# Changing an antibody Fv against glycine cleavage system H protein

The starting design is an antibody Fv that sits against several strands and loops of glycine cleavage system H protein, reaching an acidic patch beside them. All structures and binding outcomes here are computed, and none has been measured.

Target: MNHPSELKYATTHEWVRIEGDLIVTGISDHAQDALGDLVYVEVPEVGSHMTAGTQAGVVESVKTASDIHAPVSGTVVEVNTALEDDPDFINDEPYGKGWIYKMKPDNIADVDQLLSNTDYEAGL

Starting design: VH: QVQLVQSGAEVKKPGASVKVSCKAFGYTFTNYAIHWVRQAPGQGLEWVGWIIPKKGTTRYAQKFQGRVTMTRDTSISTAYMELSRLRSDDTAVYYCARAASKKLLGVAAYWGQGTMVTVSS VL: DIQMTQSPSSVSASVGDRVTIACQASQSVRNYLNWYQQRPGKAPQLLIYKATSLASGVPSRFSGSGSGTDFTLTINSLQPEDFATYYCQQTLDTPFTFGGGTKLEIK

Structure prediction before any mutation:
């Protein structure tokens, strides 16, 4: 399992990367491995506002469906449209091509309250 | 205009195998999951497994693991379910069903007519 | 595996009646719950998906409610063509298990 130290993590298995005043989010290497082969991703709607911890989307594998939660409160600004045809990018490159959406956080400092990779791994 | 047409009824002896076909019409075959569901006479519905035709990825109910194989031939828009080492309690109507949409993969909206498989000595 | 328990196993009713059918999951399936109708000798037909959404072409006298573990299918103003067997199915985790069915008969 690979959980990069430069990222932050939610207990619900989302990862967060800061890019300027935005964040990029997807699901962790642990989560994609536990789900198995993904076959569908429901991304959030661009322009919608998310409250931290609420459902932002869905990932579906051949064995189960799982909600994707907003790691912090904010507004969706971009979604990864490549996942429509290639949801397995999440399996292959969970931190690269498998990114799911970008948001503008209501408060970027909220990212500091998310888990380090070490704390995330300790709770698995 | 979506239509699934299944192969005809089969009579088999215990220990044999059966392969049921499901030919799809009226849509792009590779875009939608195909479920297989069976129903023993006078009994309820039982999910056997499914196939995602784009890559051929499958998942089976555990009770069928090791005896069922689901495949597809995308060139003729046809899905297959093969069940081996048949027993009398495998006697059932076997249905194929297509997902409602690309995003409603678990929702079986379009059903084939069913294939009766009878296993008797 | 997630077990789905339907009740009652059968019900007798008259045309015009309101009928409810219950479905209970052994653990939360959130809203990943479908309802199917099966007339004798026919393949099942989708009625409700995502617990509450009517499938295309399904009359508005059918409705679904519930989330989590407890779900209900309601038929308002029962019609002669509604005499069939009804199944719930969860689609959260494979195997996508069905309830045991509820047979609806004319009184």
């Amino acid at each position: 399992m690979n959980h990069p130290s430069e990222l932050k993590y939610a207990t619900t298995h989302e990862w967060v990367r800061i890019e300027g005043d935005l964040i990029v989010t997807g699901i962790s290497d642990h989560a994609q491995d536990a789900l198995g082969d993904l076959v569908y991703v429901e991304v959030p709607e661009v322009g919608s506002h998310m409250t931290a911890g609420t459902q932002a989307g869905v990932v579906e594998s051949v064995k189960t469906a799982s909600d994707i939660h907003a790691p912090v409160s904010g507004t969706v600004v971009e979604v990864n449209t490549a996942l429509e045809d290639d949801p397995d990018f999440i399996n292959d490159e969970p931190y690269g091509k498998g990114w799911i959406y970008k948001m503008k956080p209501d408060n970027i400092a909220d990212v500091d309250q998310l888990l380090s990779n070490t704390d995330y791994e300790a709770g698995l | 205009q979506v239509q699934l047409v299944q192969s005809g009824a089969e009579v088999k002896k215990p220990g044999a195998s059966v392969k049921v076909s499901c030919k799809a019409f009226g849509y792009t075959f590779t875009n939608y999951a195909i479920h297989w569901v069976r129903q023993a006479p006078g009994q309820g519905l039982e999910w056997v497994g499914w196939i995602i035709p784009k890559k051929g990825t499958t998942r089976y109910a555990q009770k069928f693991q090791g005896r069922v194989t689901m495949t597809r031939d995308t060139s003729i828009s046809t899905a297959y379910m093969e069940l081996s080492r048949l027993r009398s309690d495998d006697t059932a109507v076997y249905y194929c069903a297509r997902a409602a949409s690309k995003k409603l993969l678990g929702v079986a909206a379009y059903w084939g007519q069913g294939t009766m498989v009878t296993v008797s000595s | 595996d997630i077990q789905m328990t339907q009740s009652p196993s059968s019900v007798s009713a008259s045309v015009g009646d309101r009928v409810t059918i219950a479905c209970q999951a052994s653990q939360s399936v959130r809203n990943y719950l479908n309802w199917y109708q099966q007339r004798p000798g026919k393949a099942p037909q989708l009625l409700i998906y995502k617990a509450t959404s009517l499938a295309s072409g399904v009359p508005s006298r059918f409705s679904g409610s519930g989330s989590g573990t407890d779900f209900t299918l309601t038929i308002n103003s029962l019609q002669p063509e509604d005499f069939a067997t009804y199944y719930c199915q969860q689609t959260l985790d494979t195997p996508f298990t069905f309830g045991g069915g509820t047979k609806l008969e004319i009184k």

Binder residues carry H: for the heavy chain or L: for the light chain, while target residues have no prefix. Numbering is sequential along each chain rather than by an antibody scheme.

In CDR-H2, H:Trp50, H:Thr57 and H:Arg59 gather around Val62, while H:Lys54 and H:Lys55 reach Asp85 and Asp88. CDR-H3 lies over Val39, Tyr40 and Glu60. CDR-L3 follows the target from Lys63 to Ala65, and CDR-L1 meets Ala65 and Asp67. Each design is built from and compared with the reference, the best design so far, which at first is the starting design.

## Design 1: H:K55R

H:Lys55 forms a salt bridge with Asp88. What happens when arginine takes its place?

Prediction: The design is about as likely to bind, so the reference stays. H:Arg55 keeps the bridge and rests against Asp88. A few polar contacts appear elsewhere, while H:Leu105 leaves Tyr40. Either positive side chain seems to serve here.

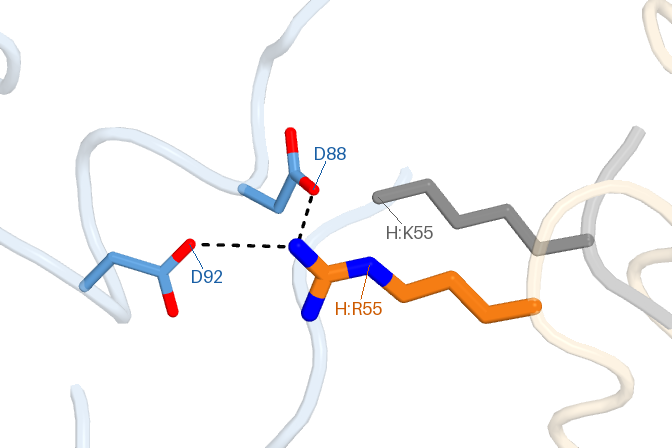
H:K55R beside Asp88 and Asp92, with the old side chain gray, the new one orange and target residues blue. Dashes in these pictures mark polar contacts in a single prediction; the description keeps to bonds found in a majority of the models.

## Design 2: H:T57D

H:Thr57 lies against Asp37 and Val62. How does aspartate fare there?

Prediction: Binding becomes less likely, and threonine stays. H:Asp57 still touches Val62 but brings its negative charge close to Asp37. Repulsion between the carboxylates is the probable cost.

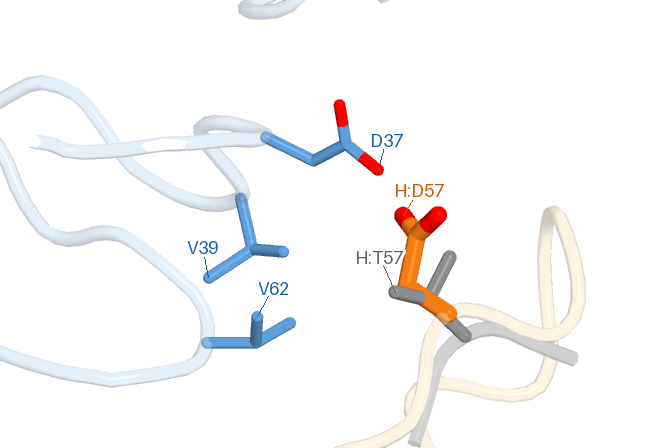
H:T57D with Asp37, Val39 and Val62.

## Design 3: H:K55N

What follows if H:Lys55, the partner of Asp88, becomes asparagine?

Prediction: The model finds this design less likely to bind, and the change is dropped. Short, neutral H:Asn55 has no lasting contact with the target. Together with the arginine result, this suggests that the position needs reach and positive charge.

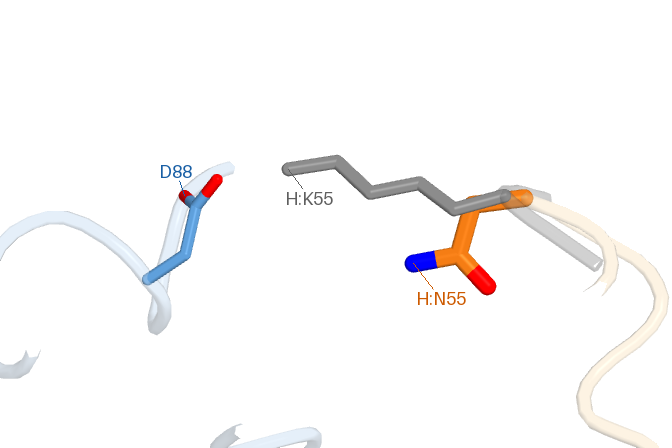
H:K55N with Asp88.

## Design 4: H:L105Y/L:T52S

H:Leu105 in CDR-H3 touches Val39, Tyr40 and Glu60, whereas L:Thr52 in CDR-L2 has no regular partner. What do tyrosine and serine do in their places?

Prediction: This design is far more likely to bind and becomes the reference. H:Tyr105 keeps only the Val39 contact, and L:Ser52 remains unengaged. In CDR-H2, H:Lys54 gains a salt bridge to Asp86, H:Lys55 settles against Asp88, and H:Thr57 hydrogen-bonds to Asp37. Replacing leucine may let the Fv sit more favorably, but neither change is tested alone.

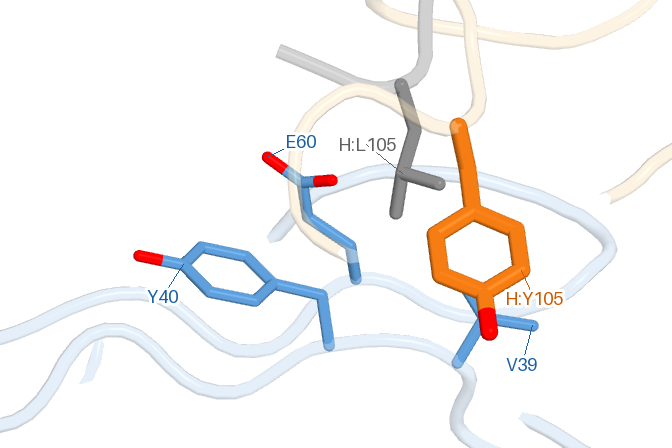
H:L105Y with Val39, Tyr40 and Glu60.

## Design 5: H:Y105N

H:Tyr105 rests on Val39. What is the effect of the smaller asparagine?

Prediction: Binding is more likely, and this design is the new reference. H:Asn105 also touches Val39, so the contacts do not explain the gain. An aromatic ring is apparently unnecessary here.

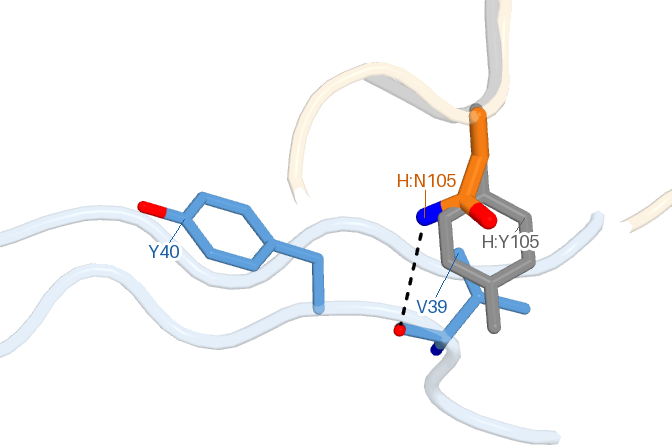
H:Y105N with Val39 and Tyr40.

## Design 6: L:Y32N

In the reference, L:Tyr32 of CDR-L1 hydrogen-bonds to Glu60 and lies against both Glu60 and Ala65. How does the same swap to asparagine play out here?

Prediction: The design is far less likely to bind, so tyrosine stays. L:Asn32 loses steady contact with the target, and H:Arg59 comes away from Val62. Asparagine is probably too short to replace either the ring's surface or its hydroxyl.

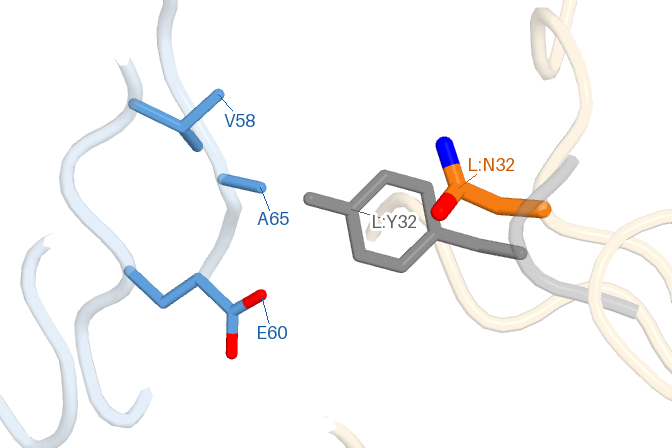
L:Y32N with Val58, Glu60 and Ala65.

## Design 7: H:K103M/L:L92M

H:Lys103 in CDR-H3 leans on Tyr40, and L:Leu92 in CDR-L3 hydrogen-bonds through its backbone to Thr64 and Ala65. What if both become methionine?

Prediction: By the model, binding is far less likely, and neither change is kept. Both methionines preserve the old contacts, which leaves the drop unexplained. Losing a positive charge near an acidic target may matter, although that effect cannot be separated from the light-chain change.

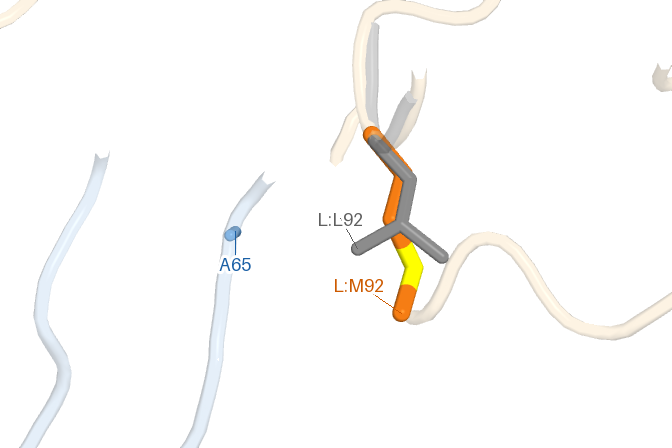
L:L92M with Ala65.

## Design 8: H:N105Q/H:G106R

H:Asn105 touches Val39, while neighboring H:Gly106 has no consistent contact. What comes of glutamine and arginine at these positions?

Prediction: The pair makes binding more likely and is carried forward. H:Gln105 stays on Val39. H:Arg106 stretches along Glu60 and Thr64 and hydrogen-bonds to the backbone of Ser61 and Thr64. Meanwhile, L:Leu92 loses its backbone bonds and H:Lys54 loses its bond to the Asp85 backbone. The arginine's contacts plausibly outweigh these losses, though glutamine may also contribute.

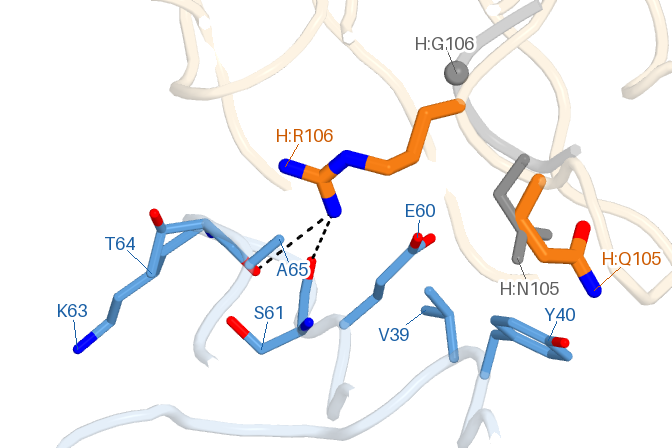
H:N105Q/H:G106R with Val39, Glu60, Ser61, Thr64 and their neighbors.

## Design 9: H:K54R/L:Y32W

H:Lys54 now forms salt bridges with Asp86 and Asp88, while L:Tyr32 bonds to Glu60 and covers Ala65. How do the larger arginine and tryptophan compare?

Prediction: They leave the design less likely to bind, and the reference stands. H:Arg54 trades the bridges for a hydrogen bond to the Asp85 backbone, and H:Lys55 loses a bridge to Asp92. L:Trp32 covers Glu60 and Ala65 without the hydrogen bond. Lost polar contacts at either site could be responsible, despite small gains at H:Arg106 and L:Leu92.

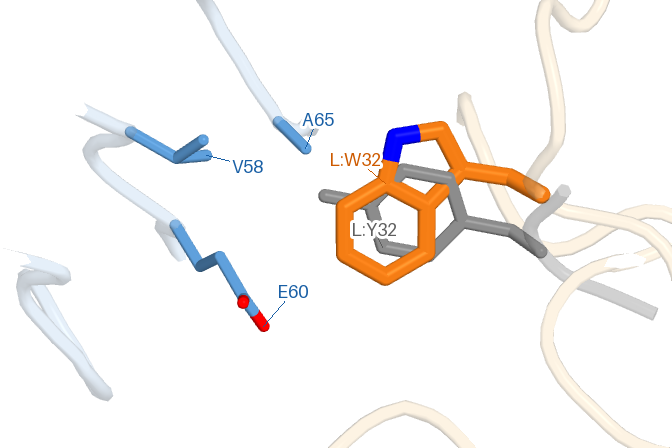
L:Y32W with Val58, Glu60 and Ala65.

## Design 10: H:W50R/H:K103M

H:Trp50 presses against Val62 and hydrogen-bonds to its backbone, and H:Lys103 touches Tyr40. What results from arginine and methionine, respectively?

Prediction: Binding is far less likely, and both changes are discarded. H:Arg50 leaves Val62 for a salt bridge with Glu60, and H:Met103 contacts Glu42 instead of Tyr40. H:Ile52 also loses Val62, and the CDR-H2 lysines give up some salt bridges. Removing the ring from Val62 may unsettle the interface, but H:K103M also appears in design 7 and could share the cost.

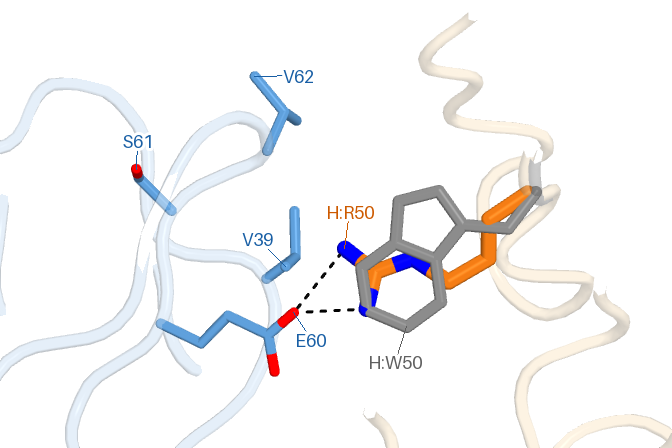
H:W50R with Val39, Glu60, Ser61 and Val62, the old binder overlaid on the new pose.

## Design 11: H:K102G/H:R106P

In CDR-H3, H:Lys102 pairs with Asp85, and H:Arg106 engages Glu60, Ser61 and Thr64. What happens with glycine and proline?

Prediction: The model rates this design less likely to bind, so the reference is retained. H:Gly102 only grazes Val39 and Tyr40, and H:Pro106 scarcely reaches Glu60. CDR-L3 recovers hydrogen bonds along Lys63 to Ala65, but these apparently cannot make up for the loss of the long, positive side chains.

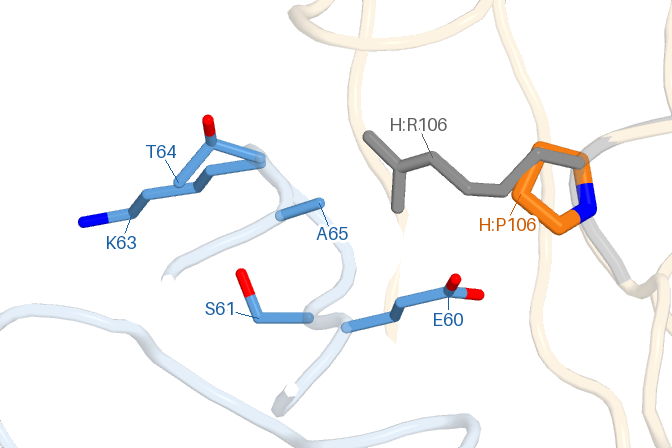
H:R106P with Glu60, Ser61, Lys63, Thr64 and Ala65.

## Design 12: L:Y32K/L:D93Y

L:Tyr32 contacts Glu60 and Ala65, and L:Asp93 in CDR-L3 hydrogen-bonds to Thr64. How does the design respond to lysine at the first position and tyrosine at the second?

Prediction: It becomes far less likely to bind and is set aside. L:Lys32 and H:Arg106 both gain salt bridges to Glu60, but the ring's close fit against Glu60 and Ala65 is gone. L:Tyr93 touches Thr64 without a hydrogen bond. Charge pairing seems a poor substitute for L:Tyr32, though either change could drive the drop.

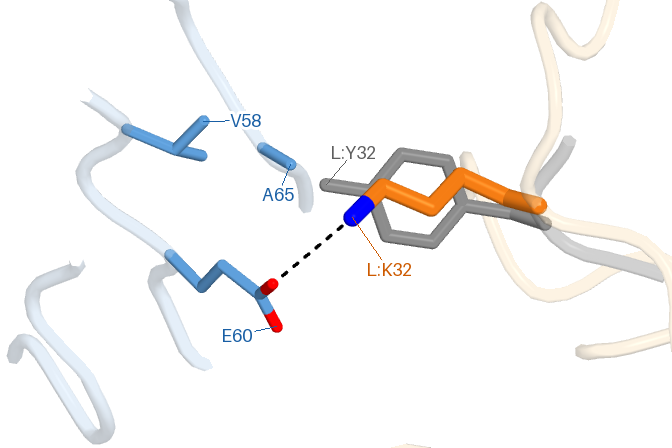
L:Y32K with Val58, Glu60 and Ala65.

## Design 13: H:K55Q/L:Y32W

H:Lys55 bridges to Asp88 and Asp92, and L:Tyr32 hydrogen-bonds to Glu60. What do glutamine and tryptophan bring?

Prediction: Binding is less likely than for the reference, which stays. H:Gln55 offers Asp88 a hydrogen bond in place of the bridges, and L:Trp32 again makes no such bond to Glu60. H:Arg106 shifts toward Glu60 and Ala65, losing contacts with Ser61 and Thr64. The result fits the earlier preferences for a positive H:55 and tyrosine at L:32, without separating them.

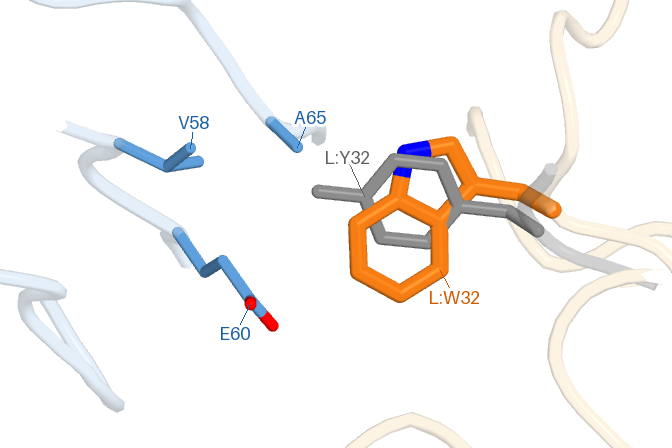
L:Y32W beside Val58, Glu60 and Ala65.

## Design 14: H:K103W/L:T94D

H:Lys103 lies on Tyr40. L:Thr94 in CDR-L3 touches Lys63, and their backbones share a hydrogen bond. What is the effect of tryptophan and aspartate?

Prediction: The likelihood of binding is essentially unchanged, and neither is adopted. H:Trp103 keeps Tyr40, L:Asp94 keeps only the backbone bond, and H:Trp50 gains contact with Val39. Unless the changes offset each other, charge at H:103 is dispensable, so its loss alone is unlikely to explain design 7.

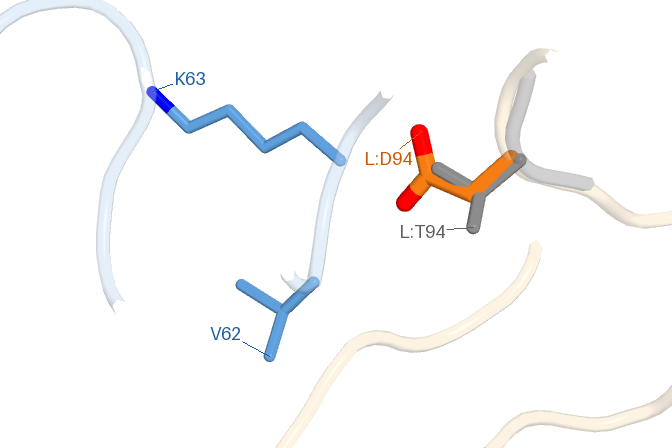
L:T94D with Val62 and Lys63.

## Design 15: L:L92F/L:T94A

L:Leu92 now only brushes Lys63, Thr64 and Ala65, while L:Thr94 holds Lys63. How do phenylalanine and alanine fare?

Prediction: This design is about as likely to bind as the reference, which remains. L:Phe92 meets Ala65 and makes a backbone hydrogen bond to Thr64, L:Ala94 preserves the Lys63 contacts, and H:Trp50 again reaches Val39. The loop's reliance on backbone bonds may explain its tolerance of these side chains.

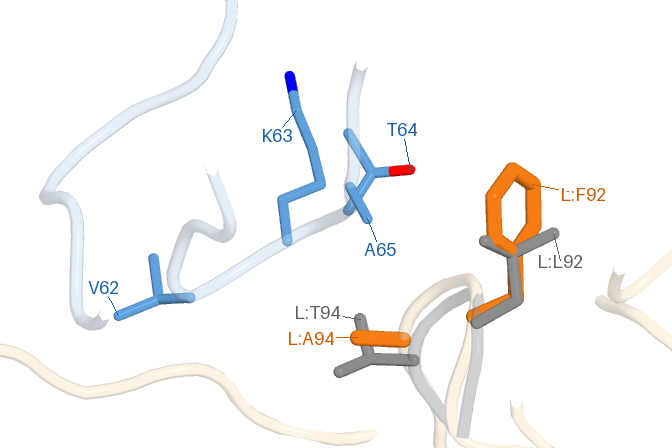
L:L92F/L:T94A with Val62, Lys63, Thr64 and Ala65.

## Design 16: L:D93N

L:Asp93 hydrogen-bonds to Thr64. What happens with its neutral counterpart, asparagine?

Prediction: Binding is neither clearly more nor less likely, and aspartate stays. L:Asn93 also bonds to Thr64, suggesting that this contact needs no charge.

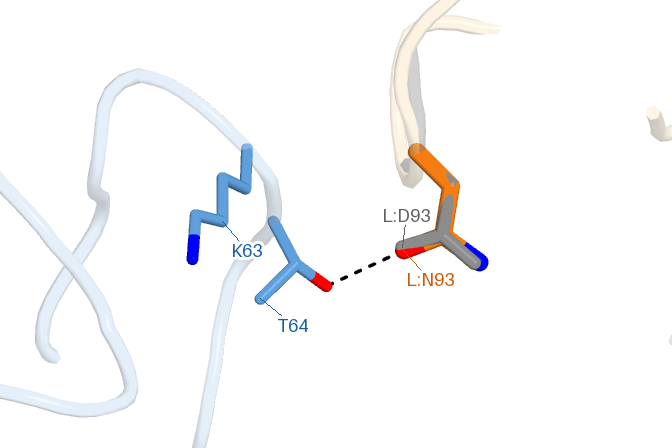
L:D93N with Lys63 and Thr64.

## The final design: H:L105Q/H:G106R/L:T52S

Design 8 is the best overall. By the model it is far more likely to bind than the starting design, and its interface is predicted with confidence.

Final design: VH: QVQLVQSGAEVKKPGASVKVSCKAFGYTFTNYAIHWVRQAPGQGLEWVGWIIPKKGTTRYAQKFQGRVTMTRDTSISTAYMELSRLRSDDTAVYYCARAASKKLQRVAAYWGQGTMVTVSS VL: DIQMTQSPSSVSASVGDRVTIACQASQSVRNYLNWYQQRPGKAPQLLIYKASSLASGVPSRFSGSGSGTDFTLTINSLQPEDFATYYCQQTLDTPFTFGGGTKLEIK

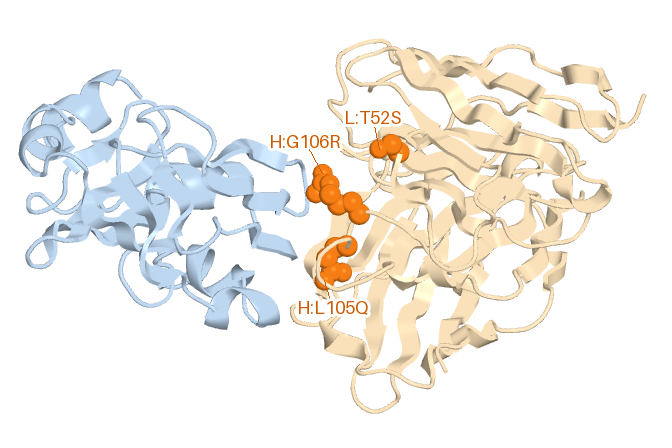
The whole final complex, with the target pale blue, the binder pale orange and side chains that differ from the start as orange spheres.

## What this target wants from a binder

The predictions favor aromatic contacts around the stretch from Glu60 to Ala65. L:Tyr32 has the clearest support, offering a ring for Glu60 and Ala65 and a hydroxyl for Glu60. H:Trp50 on Val62 also appears worth keeping, although its replacement is tested only in a pair.

Toward the acidic patch from Asp85 to Asp92, the predictions favor long, positive side chains: lysine or arginine at H:55 and, less certainly, the lysines at H:54 and H:102. In CDR-H3, the preferred combination is an amide side chain at H:105 beside Val39 and arginine at H:106 reaching the target backbone. CDR-L3 accepts several substitutions, all of which keep a hydrogen bond from L:93 to Thr64 and the backbone bond from L:94 to Lys63.

The model disfavors a negative charge at H:57 beside Asp37, a short neutral residue at H:55, and methionines at H:103 and L:92 together. Every design that replaces L:Tyr32 is also less likely to bind. Avoid giving up a well-seated ring for a salt bridge to Glu60, since both designs that include that trade are predicted to be far less likely to bind.